# A helical minibinder against the MalQ N-terminal domain

A lone tryptophan sits in one strand of this site, surrounded by other strands and a loop rich in leucine and proline. The target was a MalQ N-terminal beta-sandwich domain-containing protein from Pasteurellaceae, and the binder was an 86-residue minibinder. All structures were modeled, so every effect on binding is a prediction rather than a measurement.

Target sequence: MKKSTQGRSLVPAQKTITHNQPLYIPLFLADPTQKKQVVWELAFEDGSRDSGKAKRNAINIPKGLPVGKHKFTIIAGEPLLSKGHKLYYCDLTVTP

Starting binder: SEEEEEEEQERLIKELIRIKIRIAQLIDEGYLERRSRRVRRRVYRAMRRADRIVRRGAAVRDLRRFIRMVRMMARELEEFKRRHNQ

Co-folded model of the target and the binder:
């Protein structure tokens, strides 16, 4: 009944970067359904949003993100499975 | 022009990703499983198509039409959630 691989997360629950740093998340998880399609959304403090997809087993968002507290959401999932996706959440702080 | 169309395609793909994530959130919160079998099948089929479009692209005309449909799906699920959480 019990699973032995619980608790793994694709991202930290909180992350802090400076405005001059990229947001870089390497995708090291071994579960192939999480790596087949990884997309993300940034919800900025001012209410605006951006989104994109992972490339080369990483999320790499160029430097220049606005200073503030933002919500970073990642979905990883197998494209053919209706319930095979996983959602990950990260509180992103961007400092000067 | 081709450059303008590519920029619009990229903008629409970003919008599709946002809607896909919102629908996935509503699924994880249990709001799709409480709907009829027909509604559930339609949403899952749309999510699979969204995945293909994100990977391979689609013409701007097709993207706009598809985005209108998935926006309506997301709004229906949001409204369902509001009725059950007020």

Each variant was compared with the template, the best design at that point. Replaced residues belong to the binder, and the partners they touch belong to the target.

## The helix faces and their connecting loop

The first variant was Arg18→Asn/Ala24→Gln/Asp51→Leu. In helix 1, Arg18 had rested on Glu41 and Arg49, and Ala24 on His85; in helix 2, Asp51 had met Gln37 and Pro79. Predicted binding was greatly reduced. No reliable complex emerged, and the loss could not be assigned to any one replacement.

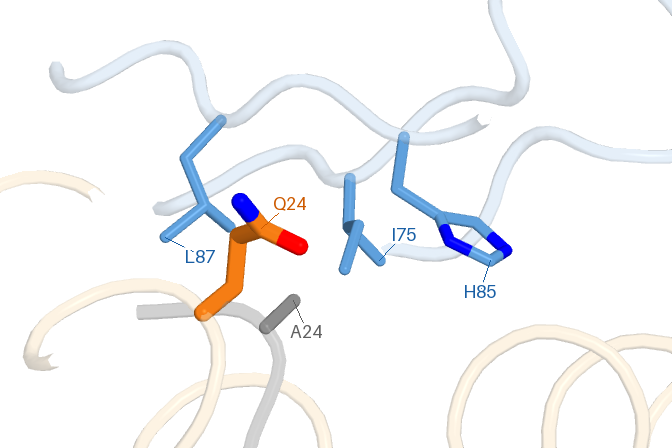
Ala24→Gln, with the old side chain gray, the new one orange, and target Ile75, His85 and Leu87 blue. Only one of the repeated predictions is pictured each time, with dashes for its possible hydrogen bonds; the text counts only contacts that most of the models share.

Arg34→Met changed a loop residue with no stable target contact. Predicted binding was essentially unchanged, and the template was kept. Methionine found no partner either, suggesting a position outside the interface.

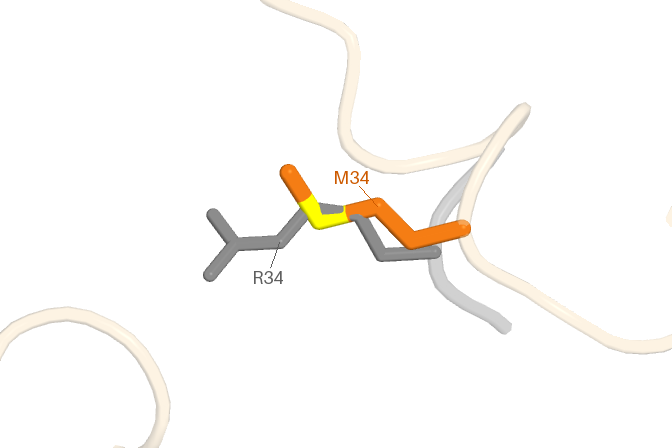
Arg34→Met, with no target residue near enough to draw.

Ile17→Lys replaced a helix 1 side chain lying against Val39, Ser51 and Gly52. The variant came out far behind in the prediction, with no dependable binding arrangement. A charge was probably costly to bury on this largely nonpolar strand surface.

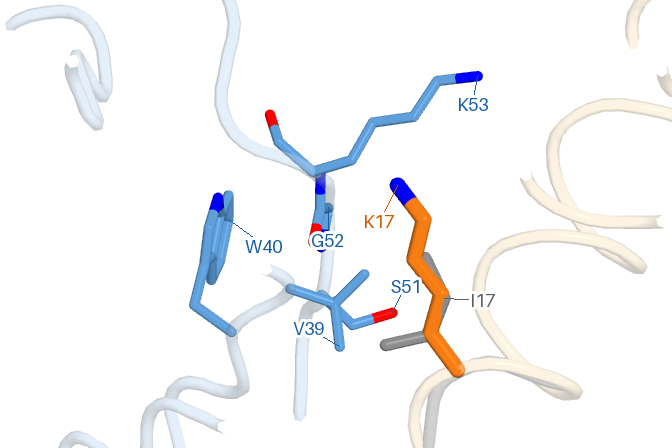
Ile17→Lys overlaid on the template's pose, beside target Val39, Ser51 and Gly52.

In Lys14→Glu/Ala24→Asn/Arg48→Asp, the helix 1 lysine had formed a salt bridge with Asp50 and a backbone hydrogen bond to Ser51. Ala24 had touched His85, and Arg48 in helix 2 had touched Leu80. Predicted binding fell sharply, and the binder could not be placed with confidence. Repulsion between glutamate and target Asp50 may have contributed.

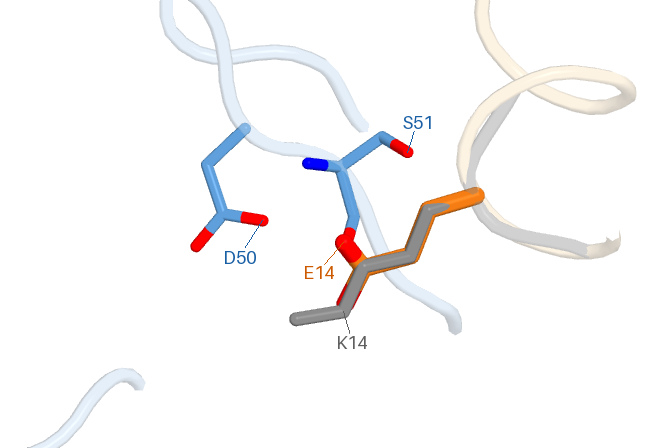
Lys14→Glu overlaid on the template's pose, beside target Asp50 and Ser51.

Ile17→Leu/Arg18→Leu/Arg48→Asp altered residues facing Val39, Glu41 and Leu80, respectively. The prediction put it well behind the template. Both leucines kept their predecessors' partners, but Asp48 only grazed the target loop, and binder Asp28 lost its hydrogen bond to His85. A looser hold on that loop or a poorer fit on the strands could have been responsible.

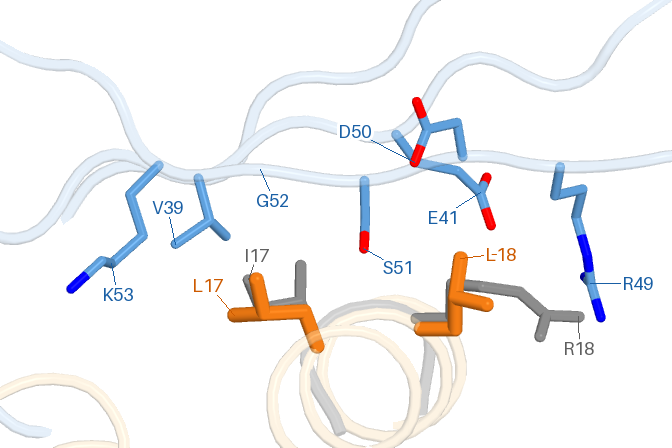
Ile17→Leu/Arg18→Leu near target Val39, Glu41, Arg49 and Ser51.

Ile17→Asp/Tyr44→Ala/Arg55→Ile changed the isoleucine over Val39 and two helix 2 residues: Tyr44, which touched Ser82, and Arg55, which brushed Gln37 and Lys53. Predicted binding was severely reduced, and no credible pose was found. Burying aspartate would plausibly cost as much as burying lysine, though its effect was not isolated.

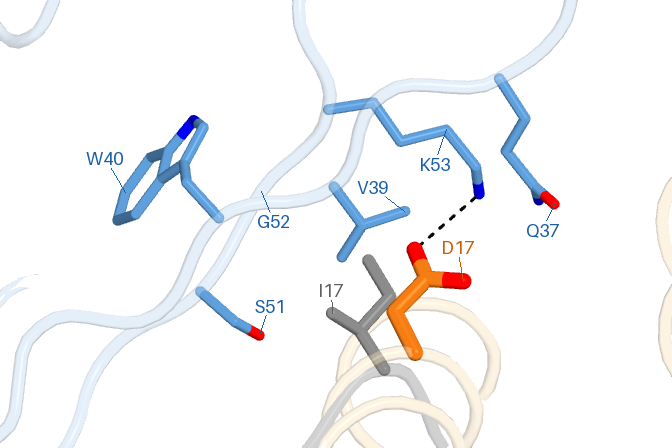
Ile17→Asp near target Val39, Ser51 and Gly52.

## The Leu80 loop and the Gln37 edge

Ile27→His replaced a residue late in helix 1 that leaned on His85. Predicted binding improved, and this variant became the template. His27 settled against Leu80, as did binder Tyr44, while Ala24 left His85. A flat, partly polar ring may have suited this exposed edge better than a branched hydrocarbon.

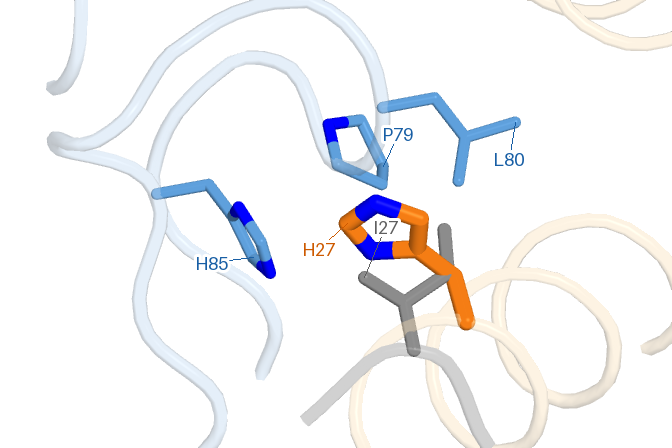
Ile27→His among target Pro79, Leu80 and His85.

Next came Lys14→His/Arg48→Trp/Arg55→Ser. Lys14 had paired with Asp50, Arg48 now lacked a stable partner, and Arg55 had skimmed Lys36, Gln37 and Lys53. The variant trailed far behind in the prediction. Trp48 reached Leu80, and His14 and Ser55 hydrogen-bonded to Ser51 and Gln37, respectively. These gains apparently could not offset losing the salt bridge, the Asp28 bond to His85 and the Tyr44 contact with Leu80.

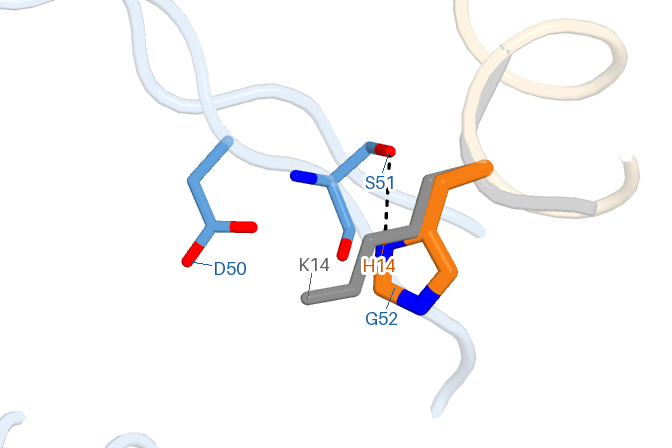
Lys14→His beside target Asp50, Ser51 and Gly52.

Val54→Ala shortened a helix 2 residue that made a backbone hydrogen bond to Lys53. Predicted binding dropped steeply. The bond survived, so the contacts did not explain the result; valine's bulk may have shielded it from water.

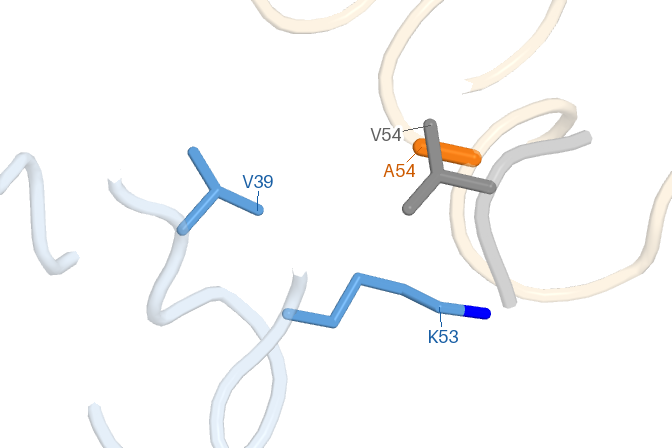
Val54→Ala next to target Val39 and Lys53.

Arg18→Pro/Ala24→Val/Asp51→Ser involved both helices. Arg18 had bridged to Glu41 while lying near the positive Arg49, Ala24 had touched Pro79, and Asp51 had rested on Gln37 near the negative Glu78. The variant came out ahead in the prediction, and all three replacements entered the template. Pro18 lay against Glu41 and target Ser51, Val24 nestled among Ile75, Pro79 and His85, and the binder's new Ser51 hydrogen-bonded to Gln37. Binder Gln25 also gained a bond to Tyr89. Less charge repulsion and fuller nonpolar packing probably helped, but their shares could not be separated.

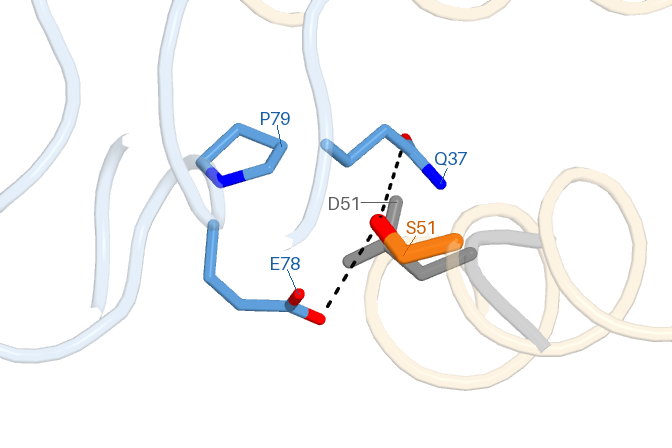
Binder Asp51→Ser beside target Gln37, Glu78 and Pro79.

## The strand surface at Val39 and Gly52

In Ile17→Arg/Met47→Phe/Ser51→Gln, the old residues had covered the Val39 patch, touched Leu80 from helix 2 and bonded to Gln37, respectively. Predicted binding was much reduced. The binder shifted: Phe47 and Gln51 reached Leu81, but Lys14 lost both its salt bridge and its backbone bond. Accommodating the long, charged arginine may have displaced helix 1.

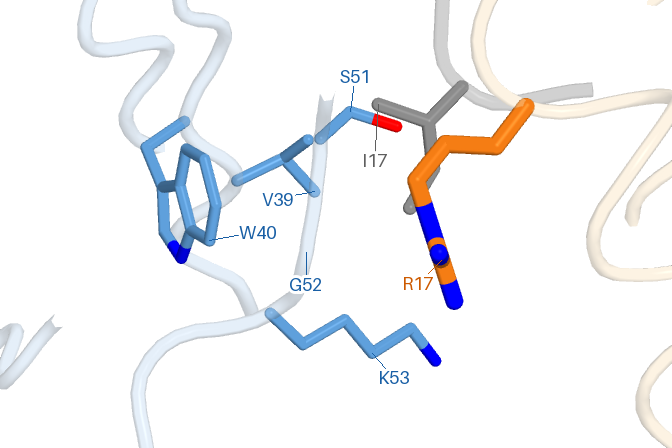
Ile17→Arg over target Val39, Ser51 and Gly52.

Ile17→Leu/Glu29→Met/Arg55→Tyr changed the same strand contact, a helix 1 residue with no steady partner, and an arginine that now bridged to Glu78. It finished far behind in the prediction. Leu17 stayed on the patch, Met29 remained free, and Tyr55 made only glancing contact. The lost salt bridge and leucine's different branching were both plausible causes.

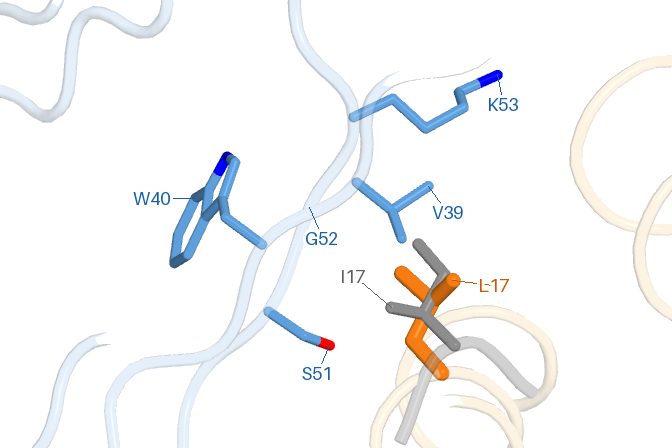
Ile17→Leu against target Val39, Ser51 and Gly52.

Ile17→Val removed a single carbon from the side chain spanning target Val39, Ser51 and Gly52. Predicted binding was strongly reduced. Valine fell short of Gly52, Pro18 lost its packing, and binder Ser51 lost a bond to Gln37. Glycine has no side chain, so isoleucine's extra reach was probably needed to fill the space above it.

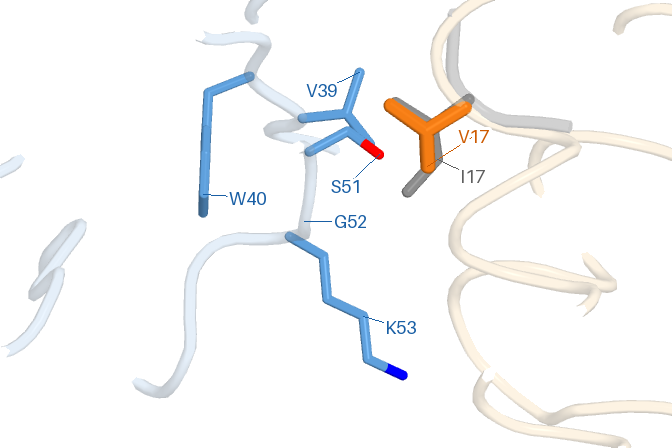
Ile17→Val facing target Val39, Ser51 and Gly52.

## The flanks at Arg49 and Pro79

Leu32→Gln replaced a loop residue in faint contact with Leu80. Predicted binding was reduced. Glutamine held no stable contact, and binder Ser51 lost a bond to Gln37. Even light nonpolar cover may have been useful here, although the contacts offered little explanation.

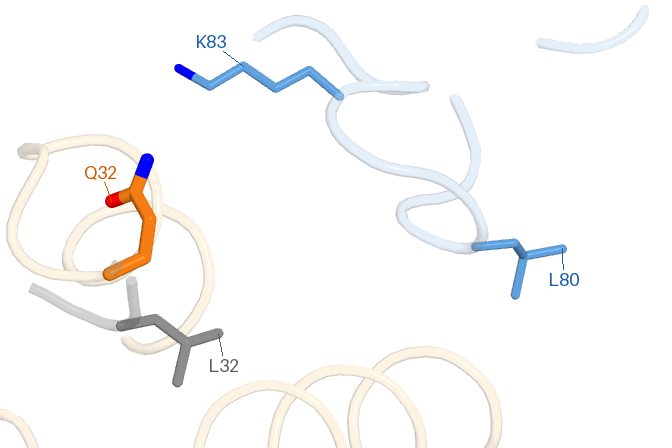
Leu32→Gln near target Leu80 and Lys83.

Pro18→Tyr put an aromatic ring where proline had met target Glu41 and Ser51. This variant came out behind in the prediction. Tyrosine lay on Glu41 and Arg49, and binder Glu15 gained a salt bridge to Arg49, but binder Ser51 again lost a bond to Gln37. A compact residue may have let the helices sit better.

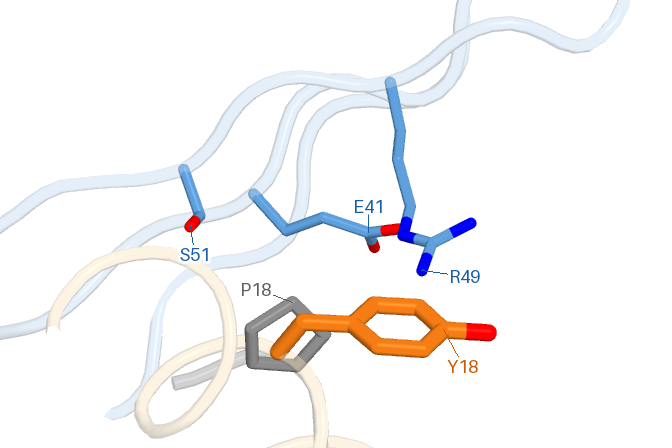
Pro18→Tyr alongside target Glu41, Arg49 and Ser51.

Lys20→Met changed a helix 1 residue that hydrogen-bonded to Gln37. Predicted binding was improved, and the replacement joined the template. Methionine packed against Pro79, while binder Ile21 left Val39 and binder Ser51 lost its backbone bond to Gln37. Nonpolar contact with the proline ring was probably worth more than a hydrogen bond that water could also supply.

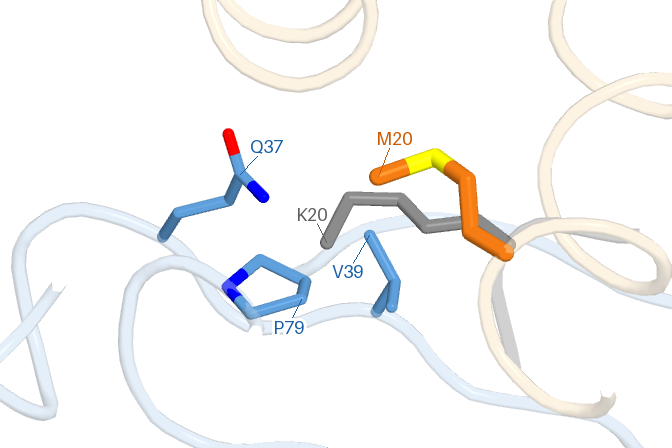
Lys20→Met among target Gln37, Val39 and Pro79.

Ser51→Asp restored the binder's original residue where serine had bonded to Gln37. Predicted binding stayed about level, and the template kept serine. Aspartate rested on Gln37 and Pro79, while Met20 moved to Leu80. This suggested that serine was not essential, at least in this background.

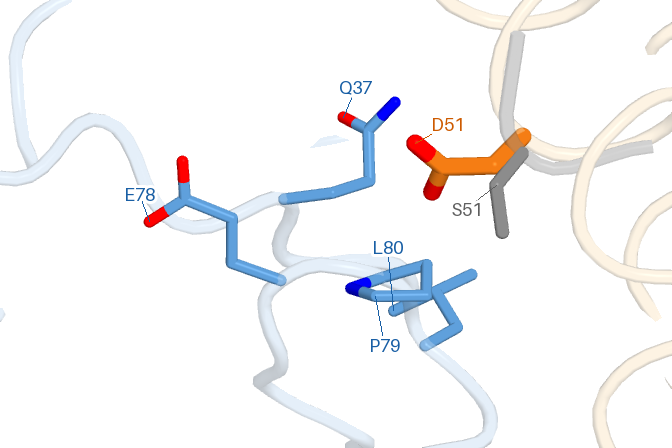
Binder Ser51→Asp near target Gln37, Glu78, Pro79 and Leu80.

## The whole interface

The best design carried Arg18→Pro/Lys20→Met/Ala24→Val/Ile27→His/Asp51→Ser and came out far ahead of the starting binder in the prediction, with a confidently modeled interface.

Final binder: SEEEEEEEQERLIKELIPIMIRIVQLHDEGYLERRSRRVRRRVYRAMRRASRIVRRGAAVRDLRRFIRMVRMMARELEEFKRRHNQ

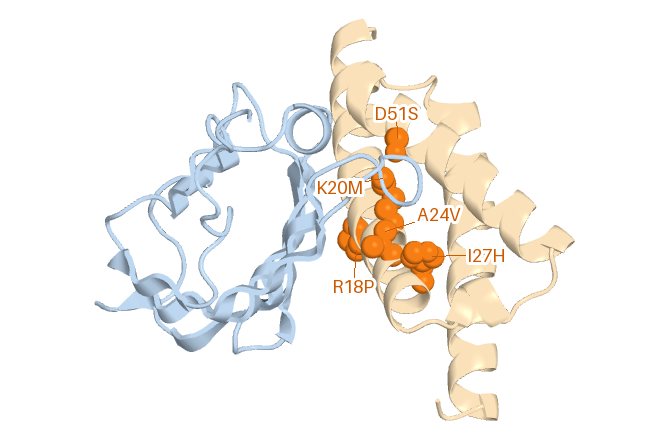
The final complex, with the target pale blue, the binder pale orange and the changed side chains as orange spheres.

On the strands, the predictions favored binder Ile17 over target Val39 and Gly52, Lys14 opposite Asp50, and compact proline over tyrosine at position 18. Along the target loop, they favored nonpolar Met20 against Pro79 and His27 against Leu80, with Val24 supported only as part of a combination. Binder Ile21, Gln25 and Asp28 met Trp40, Tyr89 and His85, respectively, but were never varied. In helix 2, valine was preferred to alanine at position 54, position 51 accepted serine or aspartate, and Arg55 paired with Glu78.

The predictions argued against charge or a shorter side chain at position 17, glutamine in place of Leu32, and combinations that sacrificed the salt bridges to target Asp50 or Glu78.